# Nanobody swaps against a corrinoid adenosyltransferase

The target was a corrinoid adenosyltransferase from the Microgenomates group.

Target sequence: MSIYTKTGDKGMTSIFGGKRVPKSAIQIEAIGAVDEASSFLGFALGAEVDKTTRKRLSDIQHDLYQLMGYLAGVKLQDKELMARVSFLEKEIDCMEKALPKLTRFILPQGSEASVRLHLARVAVRRAERQVVHFLKNSQEKLAGSATILQYLNRLSDYLFVLARTFNRGEKIT

Starting nanobody, numbered sequentially: QVQLVESGGGLVQAGGSLRLSCAASGSVSDILVMGWYRQAPGKQRELVAAIINERRIVYADSVKGRFTLSRDNAKNTVYLQMNSLKPEDTAVYYCNVYIGSEYWGQGTQVTVSS

Backbone model:
Amino acid sequence: MSIYTKTGDKGMTSIFGGKRVPKSAIQIEAIGAVDEASSFLGFALGAEVDKTTRKRLSDIQHDLYQLMGYLAGVKLQDKELMARVSFLEKEIDCMEKALPKLTRFILPQGSEASVRLHLARVAVRRAERQVVHFLKNSQEKLAGSATILQYLNRLSDYLFVLARTFNRGEKIT
Amino acid sequence: QVQLVESGGGLVQAGGSLRLSCAASGSVSDILVMGWYRQAPGKQRELVAAIINERRIVYADSVKGRFTLSRDNAKNTVYLQMNSLKPEDTAVYYCNVYIGSEYWGQGTQVTVSS
Repeated sequence: MSIYTKTGDKGMTSIFGGKRVPKSAIQIEAIGAVDEASSFLGFALGAEVDKTTRKRLSDIQHDLYQLMGYLAGVKLQDKELMARVSFLEKEIDCMEKALPKLTRFILPQGSEASVRLHLARVAVRRAERQVVHFLKNSQEKLAGSATILQYLNRLSDYLFVLARTFNRGEKIT
Repeated sequence: QVQLVESGGGLVQAGGSLRLSCAASGSVSDILVMGWYRQAPGKQRELVAAIINERRIVYADSVKGRFTLSRDNAKNTVYLQMNSLKPEDTAVYYCNVYIGSEYWGQGTQVTVSS
């Protein structure tokens, strides 16, 4: 079964009524960036991580799958997504409370797990930018779009802090 | 839900040792952080040592090399071995556990005489 149709190959946006802004391309780029971020979390799961972290990363991949659906037009489950934002915030606060305070930037180096989590982090940051771009170019406001951006922003913070927990110390710049 | 039982405090002369323990019971799956904080009179509560994700152990600079944190996952118990104790280690020591919510022990007094 083919996962594609050939209608996109004809440049439909330019044929049926003059010039269009390539809004579907911007949407596809945003969804693709979120999918890429999920793939980097899968890469992080290939490293040696504890059972709790494994569960966390798998749950986050599920969240990202739902976000891709929301960006594609599926109705947003806003209360459930906000609960996921709150969960990430609590986890960050708990870990940061115990971690050494940072007074300088750190290099994204360390254990295999830590490095892979940093790759996922920067992929999430890129996805956030693509989603902002999509939302700014949308003619209709997506209900709960602020929550989507809160989630992605908080997720990048979560992955930063989580990556620190897989190192014995930090490489300061 | 989650109950924390602390033990091992007391009075000790400078240079001595104490071992604190904190046993968590109840709904204690998926423990993210276990550790110890302390509060001396007139001061803010400060981190002593914690273990995060069963992997990263963090110590306050003032206790590094003297204190050792360990965890028995089968018993959901964290231990703080305190060696080479100093009068400035005198404080109430609180067990801290995070399992989706934050839990605190009642505190145990450690007094180090000079």

All structures and outcomes here were computed, not measured, with each design judged at its predicted interface.

## CDR1 near target M95

The first candidate combined D30->E and L32->I and scored below the starting design, which remained the reference (the running best). Binder D30 had only grazed target T52 and R56, while binder L32 had rested against target M95. Both swaps were conservative, yet the candidate could not be placed reliably, and neither could be singled out as the cause.

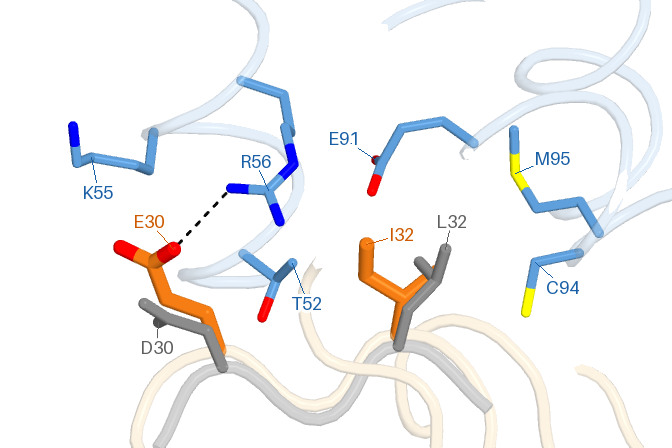
D30->E and L32->I near target T52, R56 and M95, with old side chains in gray, new ones in orange and target residues in blue. Only one of the repeated predictions is pictured each time, with dashes for its possible hydrogen bonds; only those that persist from model to model count as bonds in the text.

L32->V alone was also predicted to diminish binding. The shorter valine may have supported the hydrophobic contact with target M95 less well in this background, although the modelled complex was too uncertain to show this.

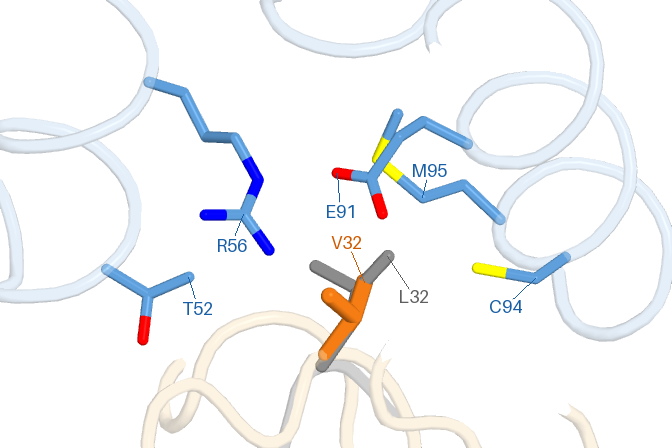
L32->V near target T52, C94 and M95.

Pairing L32->K with N53->V was computed to be unfavorable and gave no dependable binding mode. Lysine brought a charge to the position facing target M95. In CDR2, valine removed an amide that had touched target D50 and hydrogen-bonded to T165. Either change could have been costly.

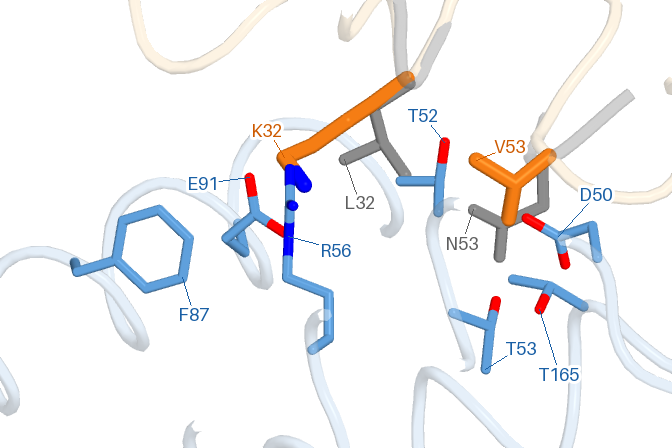
L32->K and N53->V, overlaid on the reference pose, near target D50, T52 and T165.

## Contacts across the three loops

With Y98->D in CDR3, the modelled interaction got weaker. The tyrosine had lain against target K90, E91 and C94, and no clear placement emerged without it. Aspartate probably covered too little of that surface and may have been repelled by target E91.

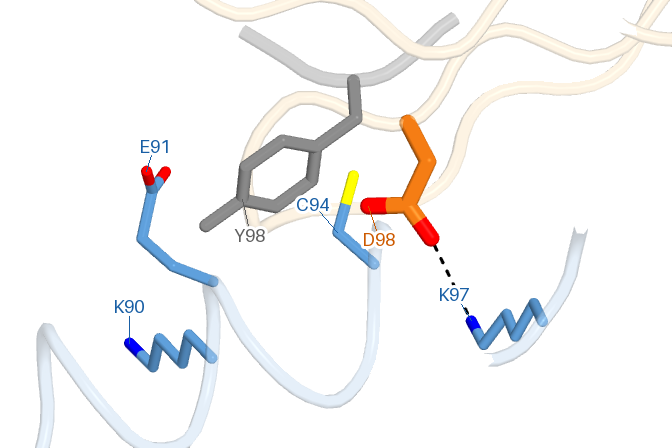
Y98->D near target K90, E91, C94 and K97.

The candidate carrying R56->Q and G100->Y scored below the reference. Binder R56 had contacted target L99, T165 and N167, hydrogen-bonded to the backbones of R164 and N167, and formed a salt bridge with E170, despite the like charge of R164 nearby. Binder G100 had merely brushed target K90. Glutamine could not keep the salt bridge, and tyrosine added considerable bulk, but the uncertain structure did not separate these effects.

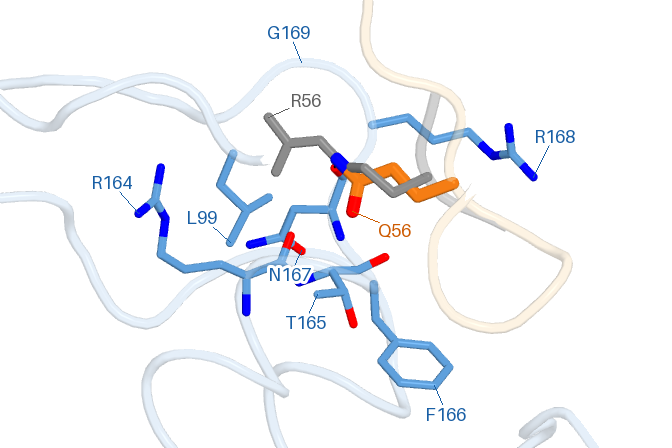
R56->Q near target L99, R164, T165 and N167.

Together, V33->R and I99->T were expected to reduce affinity. Binder V33 had sat against target C94, whereas binder I99 had made no consistent contact. A long, charged arginine may have suited that small nonpolar site poorly, though this candidate also lacked a trustworthy placement and neither swap was isolated.

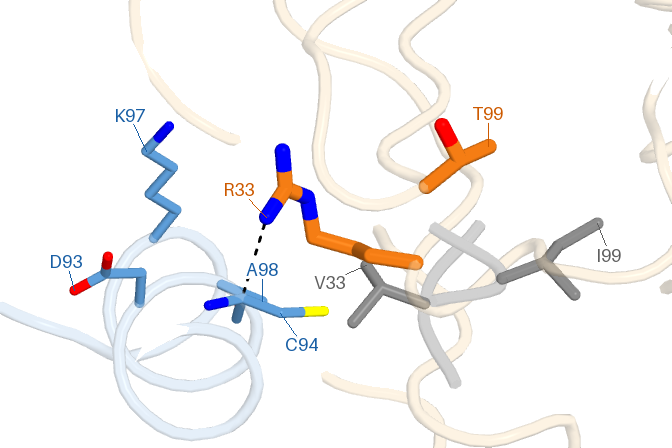
V33->R and I99->T near target C94, K97 and A98.

L32->F left predicted binding essentially unchanged and was not retained. The ring kept the contact with target M95 and reached T52 and E91 as well, while binder Y98 lost touch with target K90. The gain and loss may have offset each other.

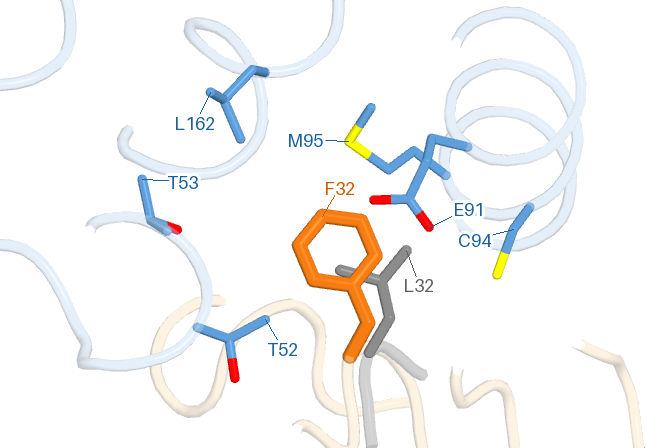
L32->F near target T52, E91 and M95.

## Position 58 and the CDR1 and CDR3 edges

V58->T was predicted to boost binding, and this candidate became the reference. Threonine, similar in shape to valine, preserved the contacts with target A98, L99 and P100 and added a hydrogen bond to the A98 backbone. Its hydroxyl thus appeared to supply a polar anchor without sacrificing fit. Elsewhere, binder N53 gained a hydrogen bond to target T53, and binder Y98 lost its contact with target K90.

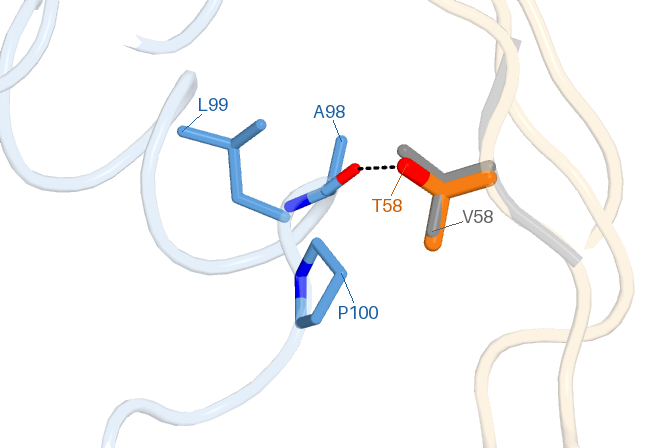
V58->T near target A98, L99 and P100.

The combination of S29->Q and I99->T scored above this reference, and both swaps were carried forward. Binder position 29 had no steady target contact before or after. Binder position 99, previously also out of contact, now hydrogen-bonded through its backbone to target R56. Binder Y98 regained target K90, the backbone of binder G100 bonded to that same lysine, and binder Y37 bonded to the target K97 backbone, although binder V33 lost target C94. This pattern suggested a small repositioning of the binder, which could not be credited to either swap alone.

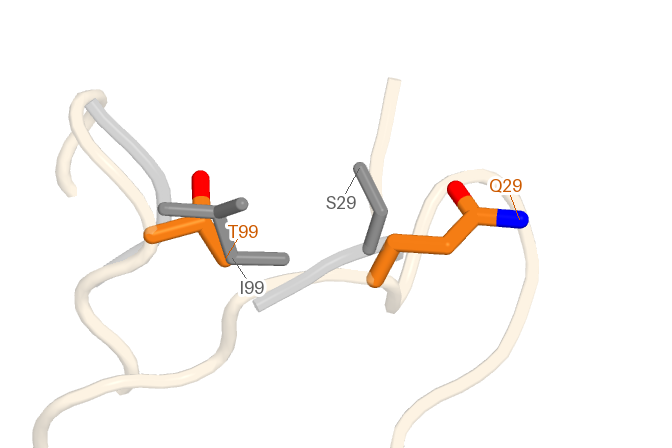
S29->Q and I99->T, with no target residue close enough to be drawn.

The reversion T58->V was computed to be strongly unfavorable and was dropped. It removed the hydroxyl that had bonded to the target A98 backbone, and the complex could no longer be modelled with confidence. Valine had been accommodated in the starting design, so the binder may have come to depend more on that bond.

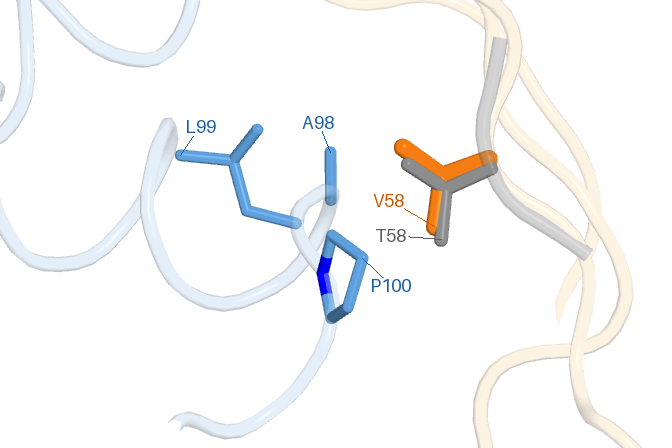
T58->V, overlaid on the reference pose, near target A98, L99 and P100.

## CDR2 and CDR1 from target M95 to E170

L32->V together with R55->Y was expected to enhance affinity greatly, and the pair entered the reference. Binder R55 had formed a salt bridge with target D50, bonded to the T165 backbone and touched F166. Tyrosine gave up those polar links but spread across target F166, N167 and R168, with its own backbone bonding to R168. An aromatic ring plausibly suited this stretch better than a flexible, positive side chain beside another arginine.

At binder position 32, valine kept target M95 but lost the contact leucine had by then made with T52. Binder V33 and I52 also gained contacts with target M95. The gain came despite binder E54 approaching the like-charged target D50, and despite lost links from binder Y37, A50 and N53 to target K97, A98 and D50, respectively. L32->V had been unfavorable alone, which pointed toward the tyrosine, but the background had changed and R55->Y was never tested separately.

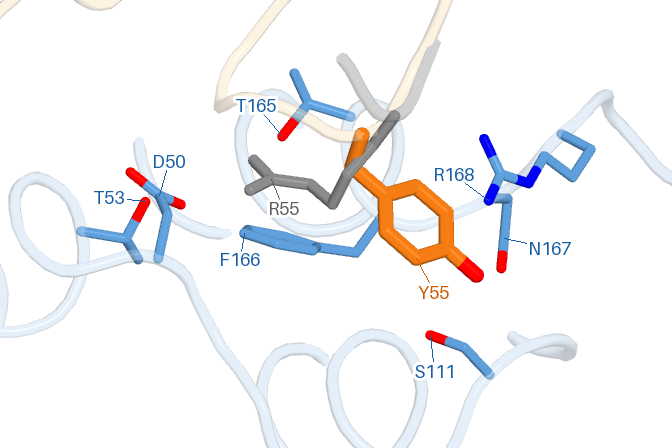
R55->Y near target D50, F166, N167 and R168.

Applied to this reference, T58->V made the modelled interaction much weaker. Threonine had still been bonding to the target A98 backbone and touching L99, and the valine candidate had no reliable placement. A third comparison thus favored the hydroxyl over a methyl group here.

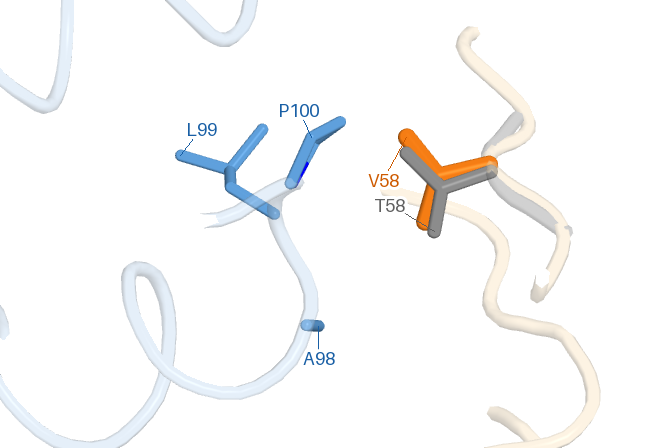
T58->V, overlaid on the updated reference pose, near target A98, L99 and P100.

V33->A scored far below the reference. Binder V33 had been nestled against target M95, and alanine was probably too short to maintain that hydrophobic contact, although the resulting structure was too uncertain to confirm it.

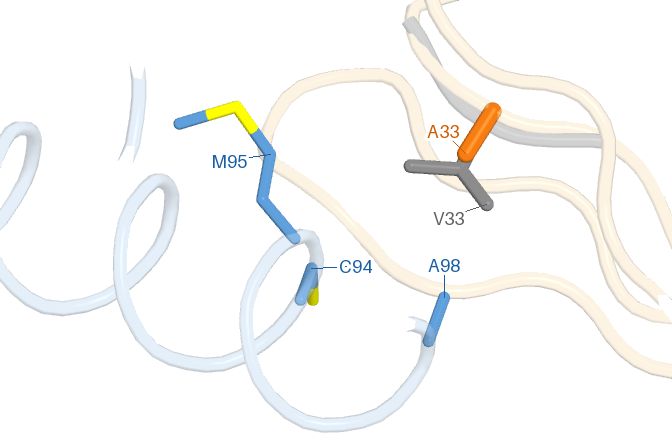
V33->A, overlaid on the reference pose, near target C94, M95 and A98.

The swaps R56->T and S101->T were jointly predicted to diminish binding sharply, leaving no well-defined complex. Binder R56 had contacted target L99, T165 and G169 while retaining its bonds to the R164 and N167 backbones and its salt bridge with E170. Threonine had neither the reach nor the charge for that network. Binder S101 had no regular target contact, making the arginine the likelier, though unproven, source of the loss.

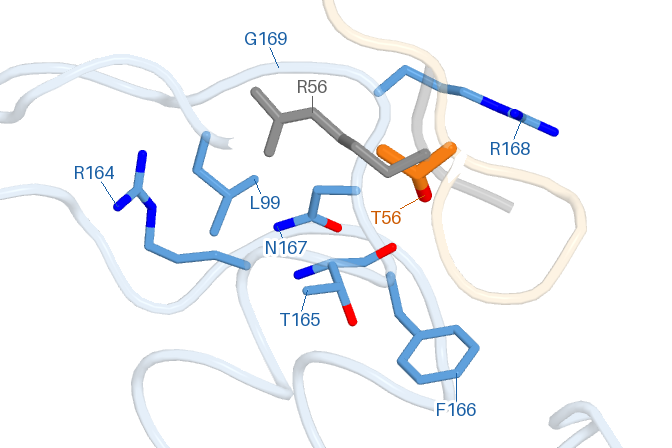
R56->T, overlaid on the reference pose, near target L99, R164, N167 and G169.

Y55->F with R56->S was computed to be highly unfavorable, and the binder's position was again unresolved. Phenylalanine kept the ring that had lain along target F166, N167 and R168 and lacked only the hydroxyl. Serine could not reproduce the arginine's links to target R164, N167 and E170. That larger change probably mattered more, but the two were not separated.

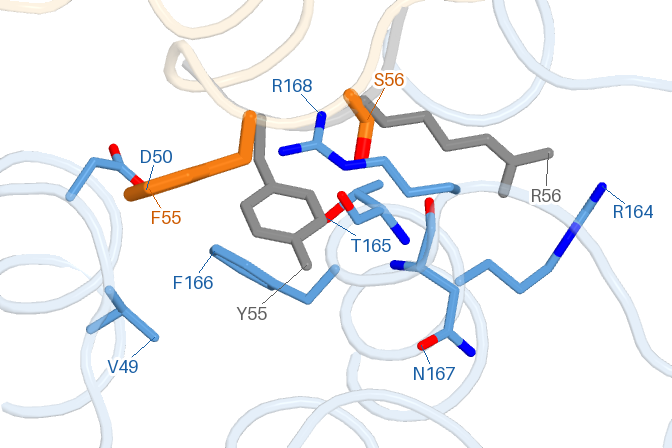
Y55->F and R56->S, overlaid on the reference pose, near target R164, F166, N167 and R168.

## What the target wants from a binder

The best design carried S29->Q, L32->V, R55->Y, V58->T and I99->T. It scored far above the start and had a confidently predicted interface.

Final sequence: QVQLVESGGGLVQAGGSLRLSCAASGSVQDIVVMGWYRQAPGKQRELVAAIINEYRITYADSVKGRFTLSRDNAKNTVYLQMNSLKPEDTAVYYCNVYTGSEYWGQGTQVTVSS

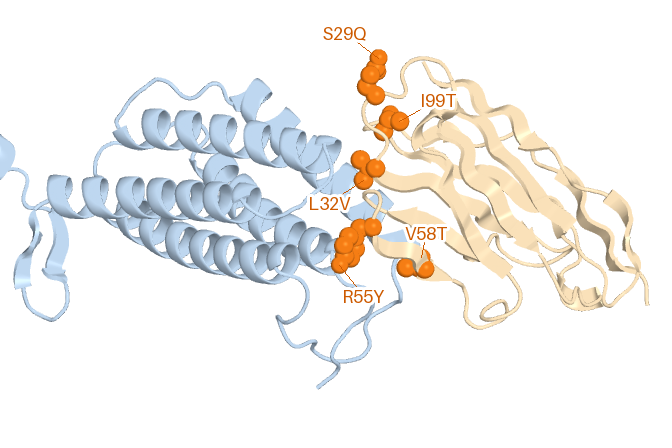
The final complex, with the target in pale blue, the binder in pale orange and side chains differing from the start as orange spheres.

The predictions favored an interface anchored by CDR2. Threonine at binder position 58, bonding to the target A98 backbone, had the most direct support. Arginine at binder position 56 reached target E170 and the backbones of R164 and N167; every candidate lacking it scored lower, though each carried a second swap. The best design also placed an aromatic binder Y55 along target F166 to R168 and kept a polar binder N53 bonded to target T53 and T165.

Around target M95, the predictions favored nonpolar side chains at binder positions 32, 33 and 52, with the preferred size at 32 apparently depending on context. In CDR3, they favored an aromatic binder Y98 over target K90, E91 and C94, supported by backbone bonds from binder T99 and G100 and an untested salt bridge from binder E102 to target K97. They argued against valine at binder position 58, alanine at 33 and aspartate at 98 and, less directly, against shortening position 56 or introducing a positive charge at 32 or 33.